# Fitting a nanobody to nitrogen regulatory protein P-II

How can a binder cover exposed hydrophobic side chains while accommodating the charges around them? This site on nitrogen regulatory protein P-II, from Pseudomonadota, mixes phenylalanines and prolines with arginines and glutamates across helix, strand and loop.

Target sequence: MTTPATKISIVAERFLLPQIERVLEAERVSGYSIFPGGGKGAHGIHPVDGASLVREFSIVKLEAVILDRPAAERIAEALARESFQRHSGIVWLESVEVVRAEKF

Starting nanobody: QVQLQESGGGLEQPGGSLRLSCATSGVTSRIYEIGWYRQAPGKQRELVATFIGERSTEYADFVEGRFTISRDNAKNTVYLQMNGLRPEDTAVYYCHALIDDPRTGSAKSYWGQGTQVTVSS

Co-folded model of the target and the binder:
Amino acid sequence: MTTPATKISIVAERFLLPQIERVLEAERVSGYSIFPGGGKGAHGIHPVDGASLVREFSIVKLEAVILDRPAAERIAEALARESFQRHSGIVWLESVEVVRAEKF
Amino acid sequence: QVQLQESGGGLEQPGGSLRLSCATSGVTSRIYEIGWYRQAPGKQRELVATFIGERSTEYADFVEGRFTISRDNAKNTVYLQMNGLRPEDTAVYYCHALIDDPRTGSAKSYWGQGTQVTVSS
């Protein structure tokens, strides 16, 4: 038996993690997964002065399965408005089916 | 159960120094990242400094070389040495870790309760 749901996926600079978590938790989404995206782009990128340096290790991906599609849409809009206006980030939604819906 | 406990905050004068400590306990999986965030009243929580993996570090631009993150794996403790303190460094400083969760195949975010740093104006 499967249940329709929405998967929200978020890729963003890691320093945005607290803001992203706050938006998710405001919609009562506590069952999200975090995939650190650091480590791959550090080769050949070294600080050469005291100025701000963009580091490829600053990326995370978050995923959550949300039964309430309108809540997922509100989260995506809030992230785009609040977090991604000044910083790199992307959020998308996918229709999915889940087997153990009571966990969400 | 994973716990992060901060200590070492306090009141300091501009130009002064503090050393924050974050003791970790209950960690049974790989730590992907561990470090420090801060939150001033009315502001969003922001990165200060963190270890990424085994050998990489990242510092926020506002640190400007004044703070140094370090760790003592034998004591399961991460430190933030804060020098050249300014009134704008006044905030609650939080220890944060991303720790592998083998049940889900992803990482989980853990936060300490925070330690207050106050720099007089």
């Amino acid at each position: 038996m499967t249940t329709p749901a929405t998967k929200i996926s978020i890729v963003a600079e890691r320093f945005l993690l607290p803001q992203i978590e706050r938006v998710l938790e405001a919609e009562r989404v506590s069952g999200y997964s975090i995939f650190p995206g650091g480590g791959k782009g550090a080769h050949g990128i070294h600080p050469v002065d005291g100025a701000s340096l963009v580091r490829e290790f600053s990326i995370v991906k978050l995923e959550a399965v949300i039964l309430d599609r309108p809540a997922a849409e509100r989260i995506a809009e809030a992230l785009a408005r609040e977090s991604f206006q000044r910083h790199s980030g992307i959020v998308w939604l996918e229709s999915v089916e889940v087997v153990r819906a009571e966990k969400f | 159960q994973v716990q992060l406990q901060e200590s070492g905050g306090g009141l300091e004068q501009p130009g002064g120094s503090l050393r924050l400590s974050c003791a970790t306990s209950g960690v049974t999986s790989r730590i992907y990242e561990i470090g420090w965030y801060r939150q001033a009243p009315g502001k969003q929580r922001e990165l200060v400094a963190t270890f990424i993996g085994e050998r990489s570090t990242e510092y926020a631009d506002f640190v400007e070389g004044r703070f140094t993150i370090s760790r003592d794996n034998a004591k399961n403790t991460v430190y933030l040495q804060m020098n050249g303190l300014r009134p704008e460094d006044t905030a609650v400083y939080y220890c944060h870790a991303l720790i592998d969760d083998p049940r889900t195949g992803s990482a989980k975010s853990y936060w300490g309760q925070g330690t207050q740093v106050t720099v007089s104006s």

All structures here are models, and all effects on binding are computed from them rather than measured. Each variant changes the template, meaning the best nanobody so far. Numbering runs sequentially along each chain, and residues belong to the binder unless marked as the target's.

## Variant 1

What follows from changing serine 106 to lysine and serine 109 to aspartate, both in CDR3?

Result: Computed binding goes down. In the template, Ser106 rests against target Ser33 and Phe35, and Ser109 hydrogen-bonds to target Glu21. Aspartate might repel that glutamate, but the variant cannot be placed reliably.

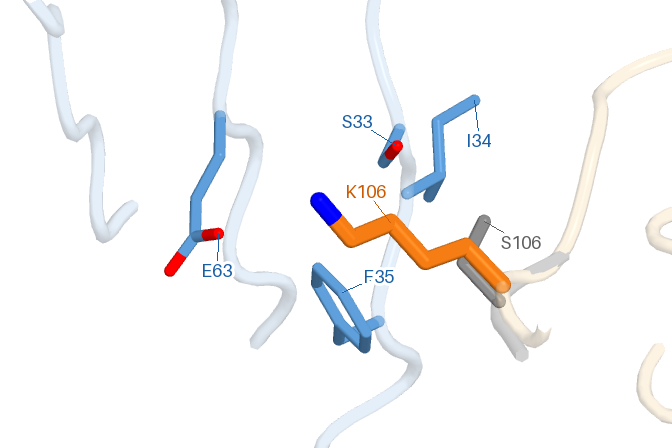
Serine 106 to lysine, overlaid on the template's pose near target Ser33, Ile34, Phe35 and Glu63, with the old side chain gray, the new orange and the target blue. Dashes in these pictures mark polar contacts in a single prediction; the discussion ignores those that don't recur across predictions.

## Variant 2

How do isoleucine 52 to leucine and serine 106 to glutamine fare?

Result: The pair is predicted to bind worse. Ile52, in CDR2, originally meets target Phe57. Different branching there or extra length at 106 could disturb packing, though the new contacts are uncertain.

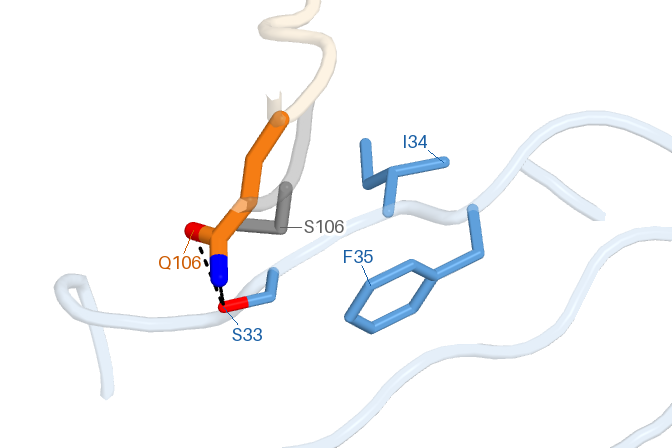
Serine 106 to glutamine, beside target Ser33, Ile34 and Phe35.

## Variant 3

What does leucine 98 to valine do in CDR3?

Result: It is expected to reduce affinity. Leu98 lies against target Ile34 and Pro36. No dependable model emerges, but valine, one carbon shorter, may fail to reach this hydrophobic patch.

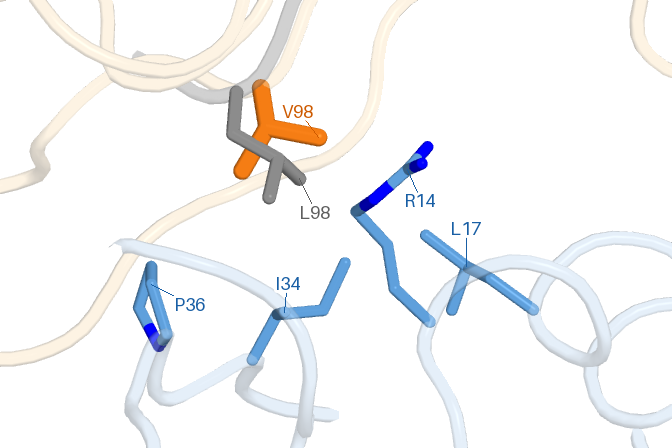
Leucine 98 to valine, with target Arg14, Leu17, Ile34 and Pro36.

## Variant 4

What about threonine 57 to proline with serine 109 to glycine?

Result: Predicted binding is worse. Thr57, in CDR2, has no lasting target contact, though proline could distort its backbone. Glycine removes the hydroxyl available to target Glu21. Either could matter, and the bound arrangement is unresolved.

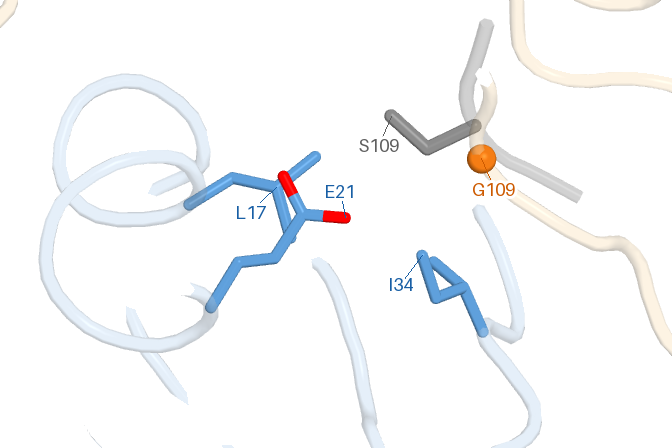
Serine 109 to glycine, with target Leu17, Glu21 and Ile34.

## Variant 5

How does binding respond to tyrosine 32 to lysine and alanine 107 to methionine?

Result: Computed binding goes up, and this becomes the template. In CDR3, Met107 keeps alanine's backbone hydrogen bond to target Ile34 and its packing against target Ile34 and Pro36, while adding target Phe35 and Phe57. A long, flexible, nonpolar side chain plausibly suits those rings.

In CDR1, Lys32 meets target Phe57, whereas tyrosine met target Pro36. The nanobody also shifts, and Leu98 trades target Ile34 for target Leu17 and Phe57. Neither change can claim the gain alone.

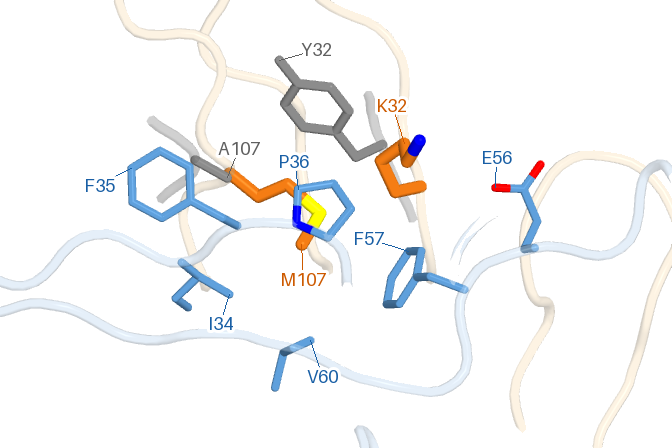
Alanine 107 to methionine and tyrosine 32 to lysine, with target Ile34, Phe35, Pro36 and Phe57.

## Variant 6

What comes of isoleucine 52 to arginine and methionine 107 to proline?

Result: This variant is predicted to bind far worse. Proline lacks methionine's reach and a backbone amide hydrogen, so it may disrupt pairing with target Ile34. Ile52 now lies against target Arg14 and Glu56, where arginine would meet both like and opposite charges. Without a trustworthy structure, the cause stays open.

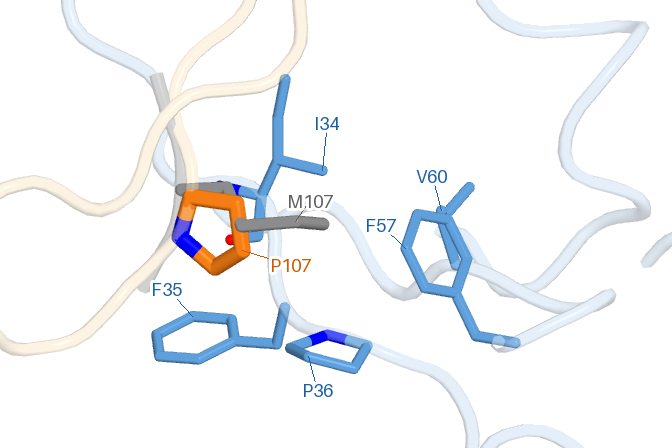
Methionine 107 to proline, overlaid on the template's pose near target Ile34, Phe35, Pro36 and Phe57.

## Variant 7

What is the effect of serine 106 to leucine alone?

Result: Computed binding drops sharply. Ser106 sits against target Phe35, seemingly a good partner for leucine. The variant's placement is uncertain, but the loss suggests too little room beside the target strand.

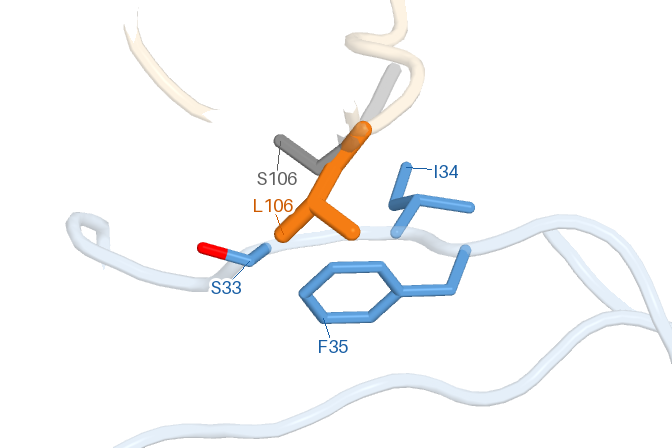
Serine 106 to leucine, overlaid on the template's pose near target Ser33, Ile34 and Phe35.

## Variant 8

How does methionine 107 to isoleucine compare?

Result: Expected affinity is about the same, and methionine stays. Isoleucine loses target Phe35 but keeps the backbone bond and the packing against target Ile34, Pro36 and Phe57. Elsewhere, Glu58 switches its salt bridge from target Arg14 to target Arg55, which also gains contacts with Glu33 and Ile52. Another sizeable hydrophobic residue apparently serves here.

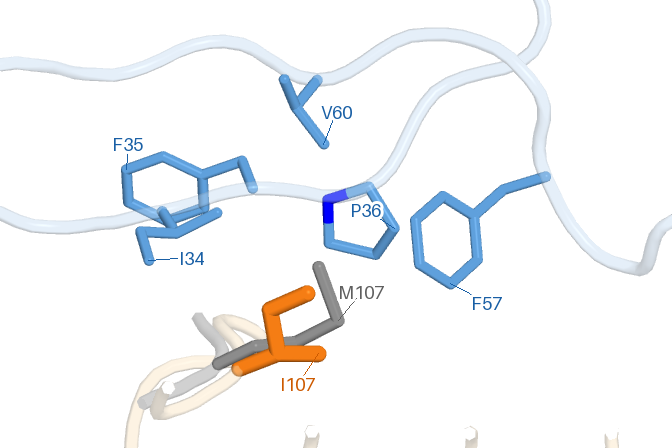
Methionine 107 to isoleucine, with target Ile34, Phe35, Pro36 and Phe57.

## Variant 9

Where do glycine 53 to lysine and serine 106 to isoleucine lead?

Result: Together they are expected to reduce affinity. Gly53, in CDR2, grazes target Glu56, but no reliable model shows lysine pairing with that charge. Isoleucine may crowd target Phe35 where serine fits.

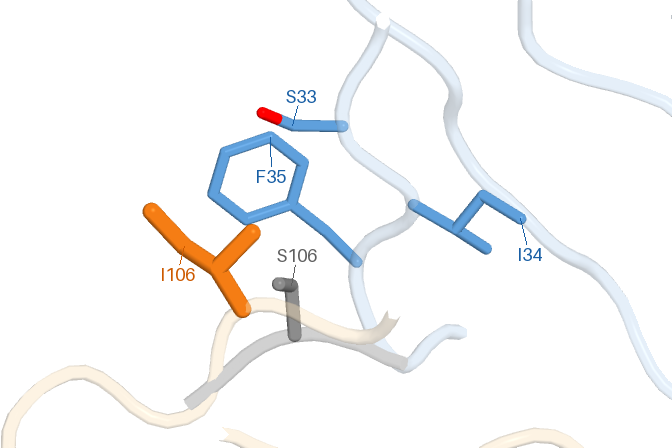
Serine 106 to isoleucine, beside target Ser33, Ile34 and Phe35.

## Variant 10

What happens with isoleucine 52 to valine?

Result: The variant is predicted to bind better and becomes the template. Valine keeps contact with target Arg14 and exchanges target Glu56 for target Phe57, plausibly a better partner for a nonpolar group. The gain comes even though Glu33 loses its salt bridge to target Arg14.

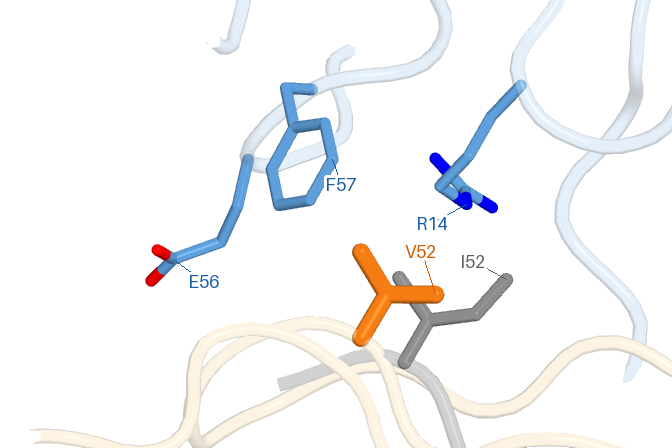
Isoleucine 52 to valine, with target Arg14, Glu56 and Phe57.

## Variant 11

How does proline 102 to glycine, in CDR3, affect binding?

Result: Computed binding falls. Neither residue holds a target contact, and Glu33 regains its bridge to target Arg14, so the contacts offer no clear explanation. Glycine may loosen a loop that proline braces.

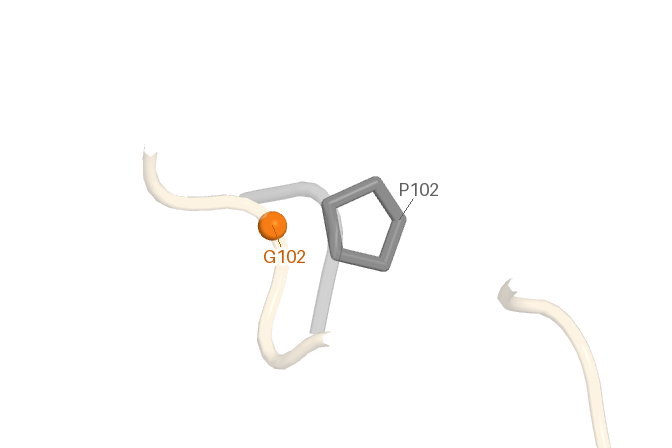
Proline 102 to glycine, with no target residue near enough to draw.

## Variant 12

What do lysine 32 to arginine and tyrosine 59 to tryptophan bring?

Result: Expected affinity is reduced. Lys32 lies against target Phe57, whereas arginine only brushes target Pro36. Leu98 and Met107 also lose target Phe57, and Val52 loses target Arg14. Position 59, in CDR2, makes no steady contact either way. Weaker packing around the phenylalanine is a plausible cause.

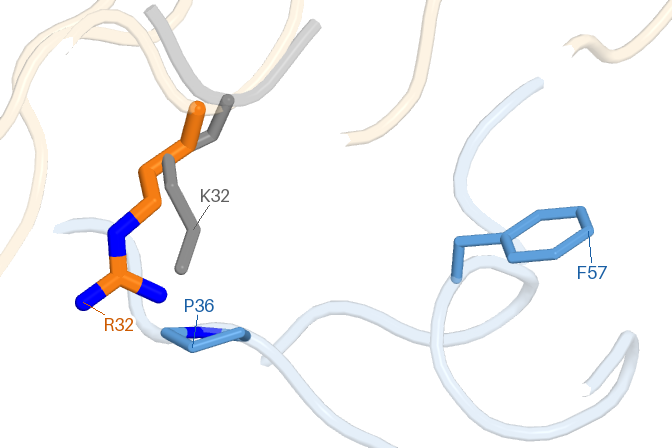
Lysine 32 to arginine, with target Pro36 and Phe57.

## Variant 13

What follows from lysine 108 to arginine, in CDR3?

Result: Computed binding is essentially unchanged, so the template stands. Lysine only skims target Tyr32, and arginine finds no steady partner, consistent with a peripheral swap that preserves charge.

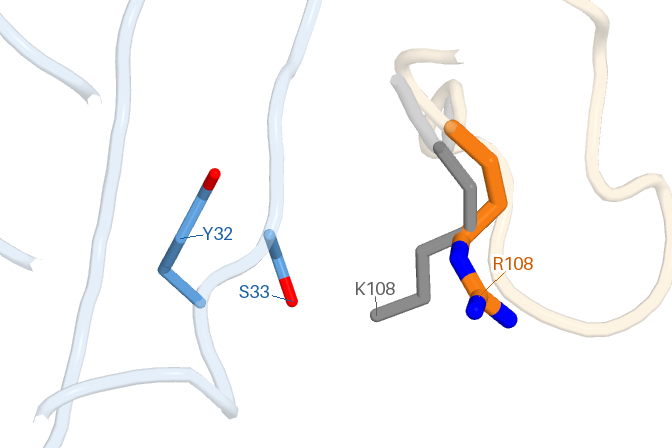
Lysine 108 to arginine, with target Tyr32 and Ser33.

## Variant 14

How do histidine 96 to asparagine and lysine 108 to glutamate perform?

Result: They are expected to reduce affinity greatly. His96 lightly touches target Leu17, as Lys108 does target Tyr32, contacts too slight to explain the loss. Altered CDR3 shape or the charge reversal might be responsible, but no convincing complex emerges.

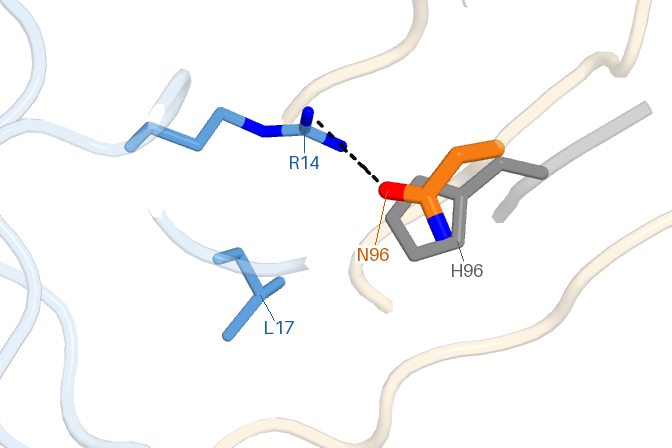
Histidine 96 to asparagine, with target Arg14 and Leu17.

## Variant 15

What about glycine 105 to valine with serine 106 to glycine?

Result: This combination is predicted to bind worse. Val105 takes over CDR3 packing against target Phe35, which Gly106 merely grazes. The nanobody shifts: Lys32 and Val52 lose target Phe57, and target Arg14 leaves Val52 and pairs with Glu33. The local gain seems outweighed by packing lost elsewhere.

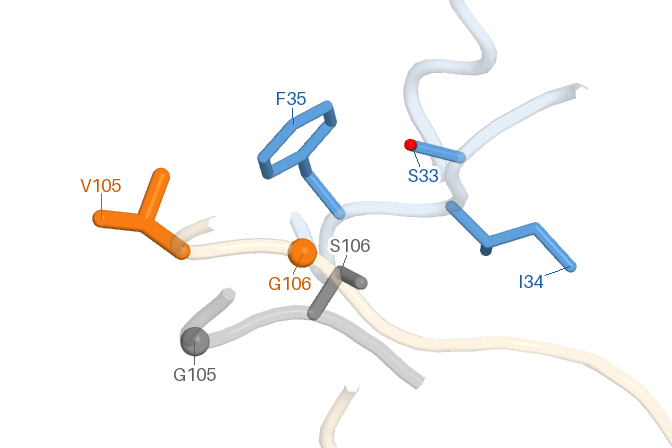
Glycine 105 to valine and serine 106 to glycine, with target Ser33, Ile34 and Phe35.

## Variant 16

What comes of glutamate 33 to serine and glycine 105 to lysine?

Result: The pair is expected to enhance affinity and is carried forward. Before and after, position 33 in CDR1 only brushes target Arg14 and Phe57, and position 105 target Phe35, so these contacts leave the gain unexplained. Removing a glutamate that has lost its salt bridge may lower the cost of shedding water, but neither change is tested alone.

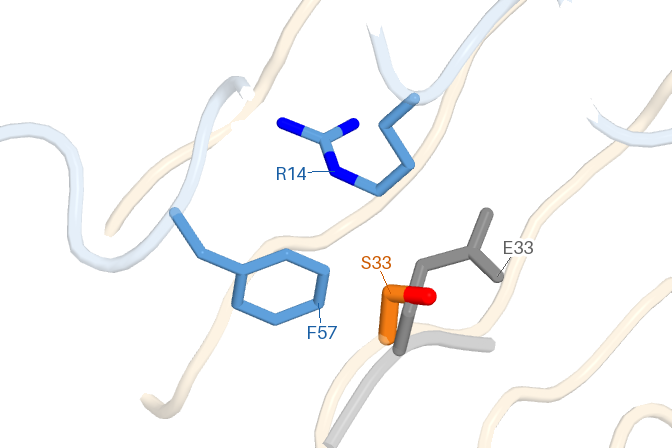
Glutamate 33 to serine, with target Arg14 and Phe57.

## What the predictions favor

Variant 16 is the best overall, predicted to bind far better than the start, with moderate confidence in its modelled interface. It carries the new residues Lys32, Ser33, Val52, Lys105 and Met107.

Final nanobody: QVQLQESGGGLEQPGGSLRLSCATSGVTSRIKSIGWYRQAPGKQRELVATFVGERSTEYADFVEGRFTISRDNAKNTVYLQMNGLRPEDTAVYYCHALIDDPRTKSMKSYWGQGTQVTVSS

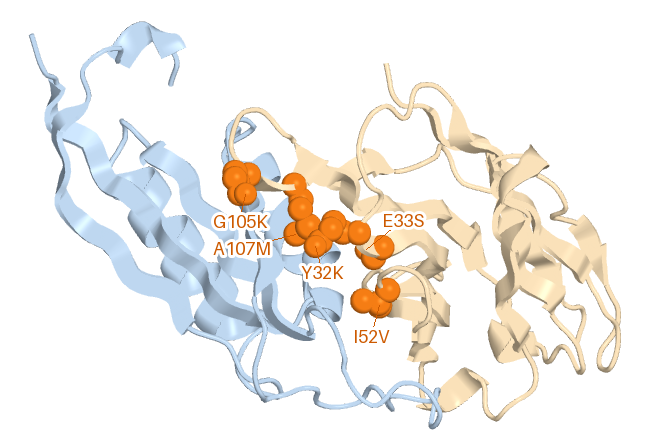
The final complex, with the target pale blue, the binder pale orange and side chains that differ from the start as orange spheres.

The predictions favor surrounding target Phe57 with lysine at 32, compact valine at 52, leucine at 98 and methionine or isoleucine at 107, whose backbone pairs with target Ile34. Beside target Phe35, they prefer small Ser106.

On the target's helix, framework residues Tyr37, Arg45 and Trp111 cover target Pro18, Leu47 covers target Phe15, and Ser109 and Trp111 donate hydrogen bonds to target Glu21. Complementary charges complete the model: Arg30 with target Glu56, and Glu58 with target Arg14 and Arg55.

Single changes argue against bulk at 106, a shorter side chain at 98 and glycine at 102. Paired changes suggest, less firmly, avoiding proline at 107, losing the hydroxyl at 109, or combining Asn96 with Glu108.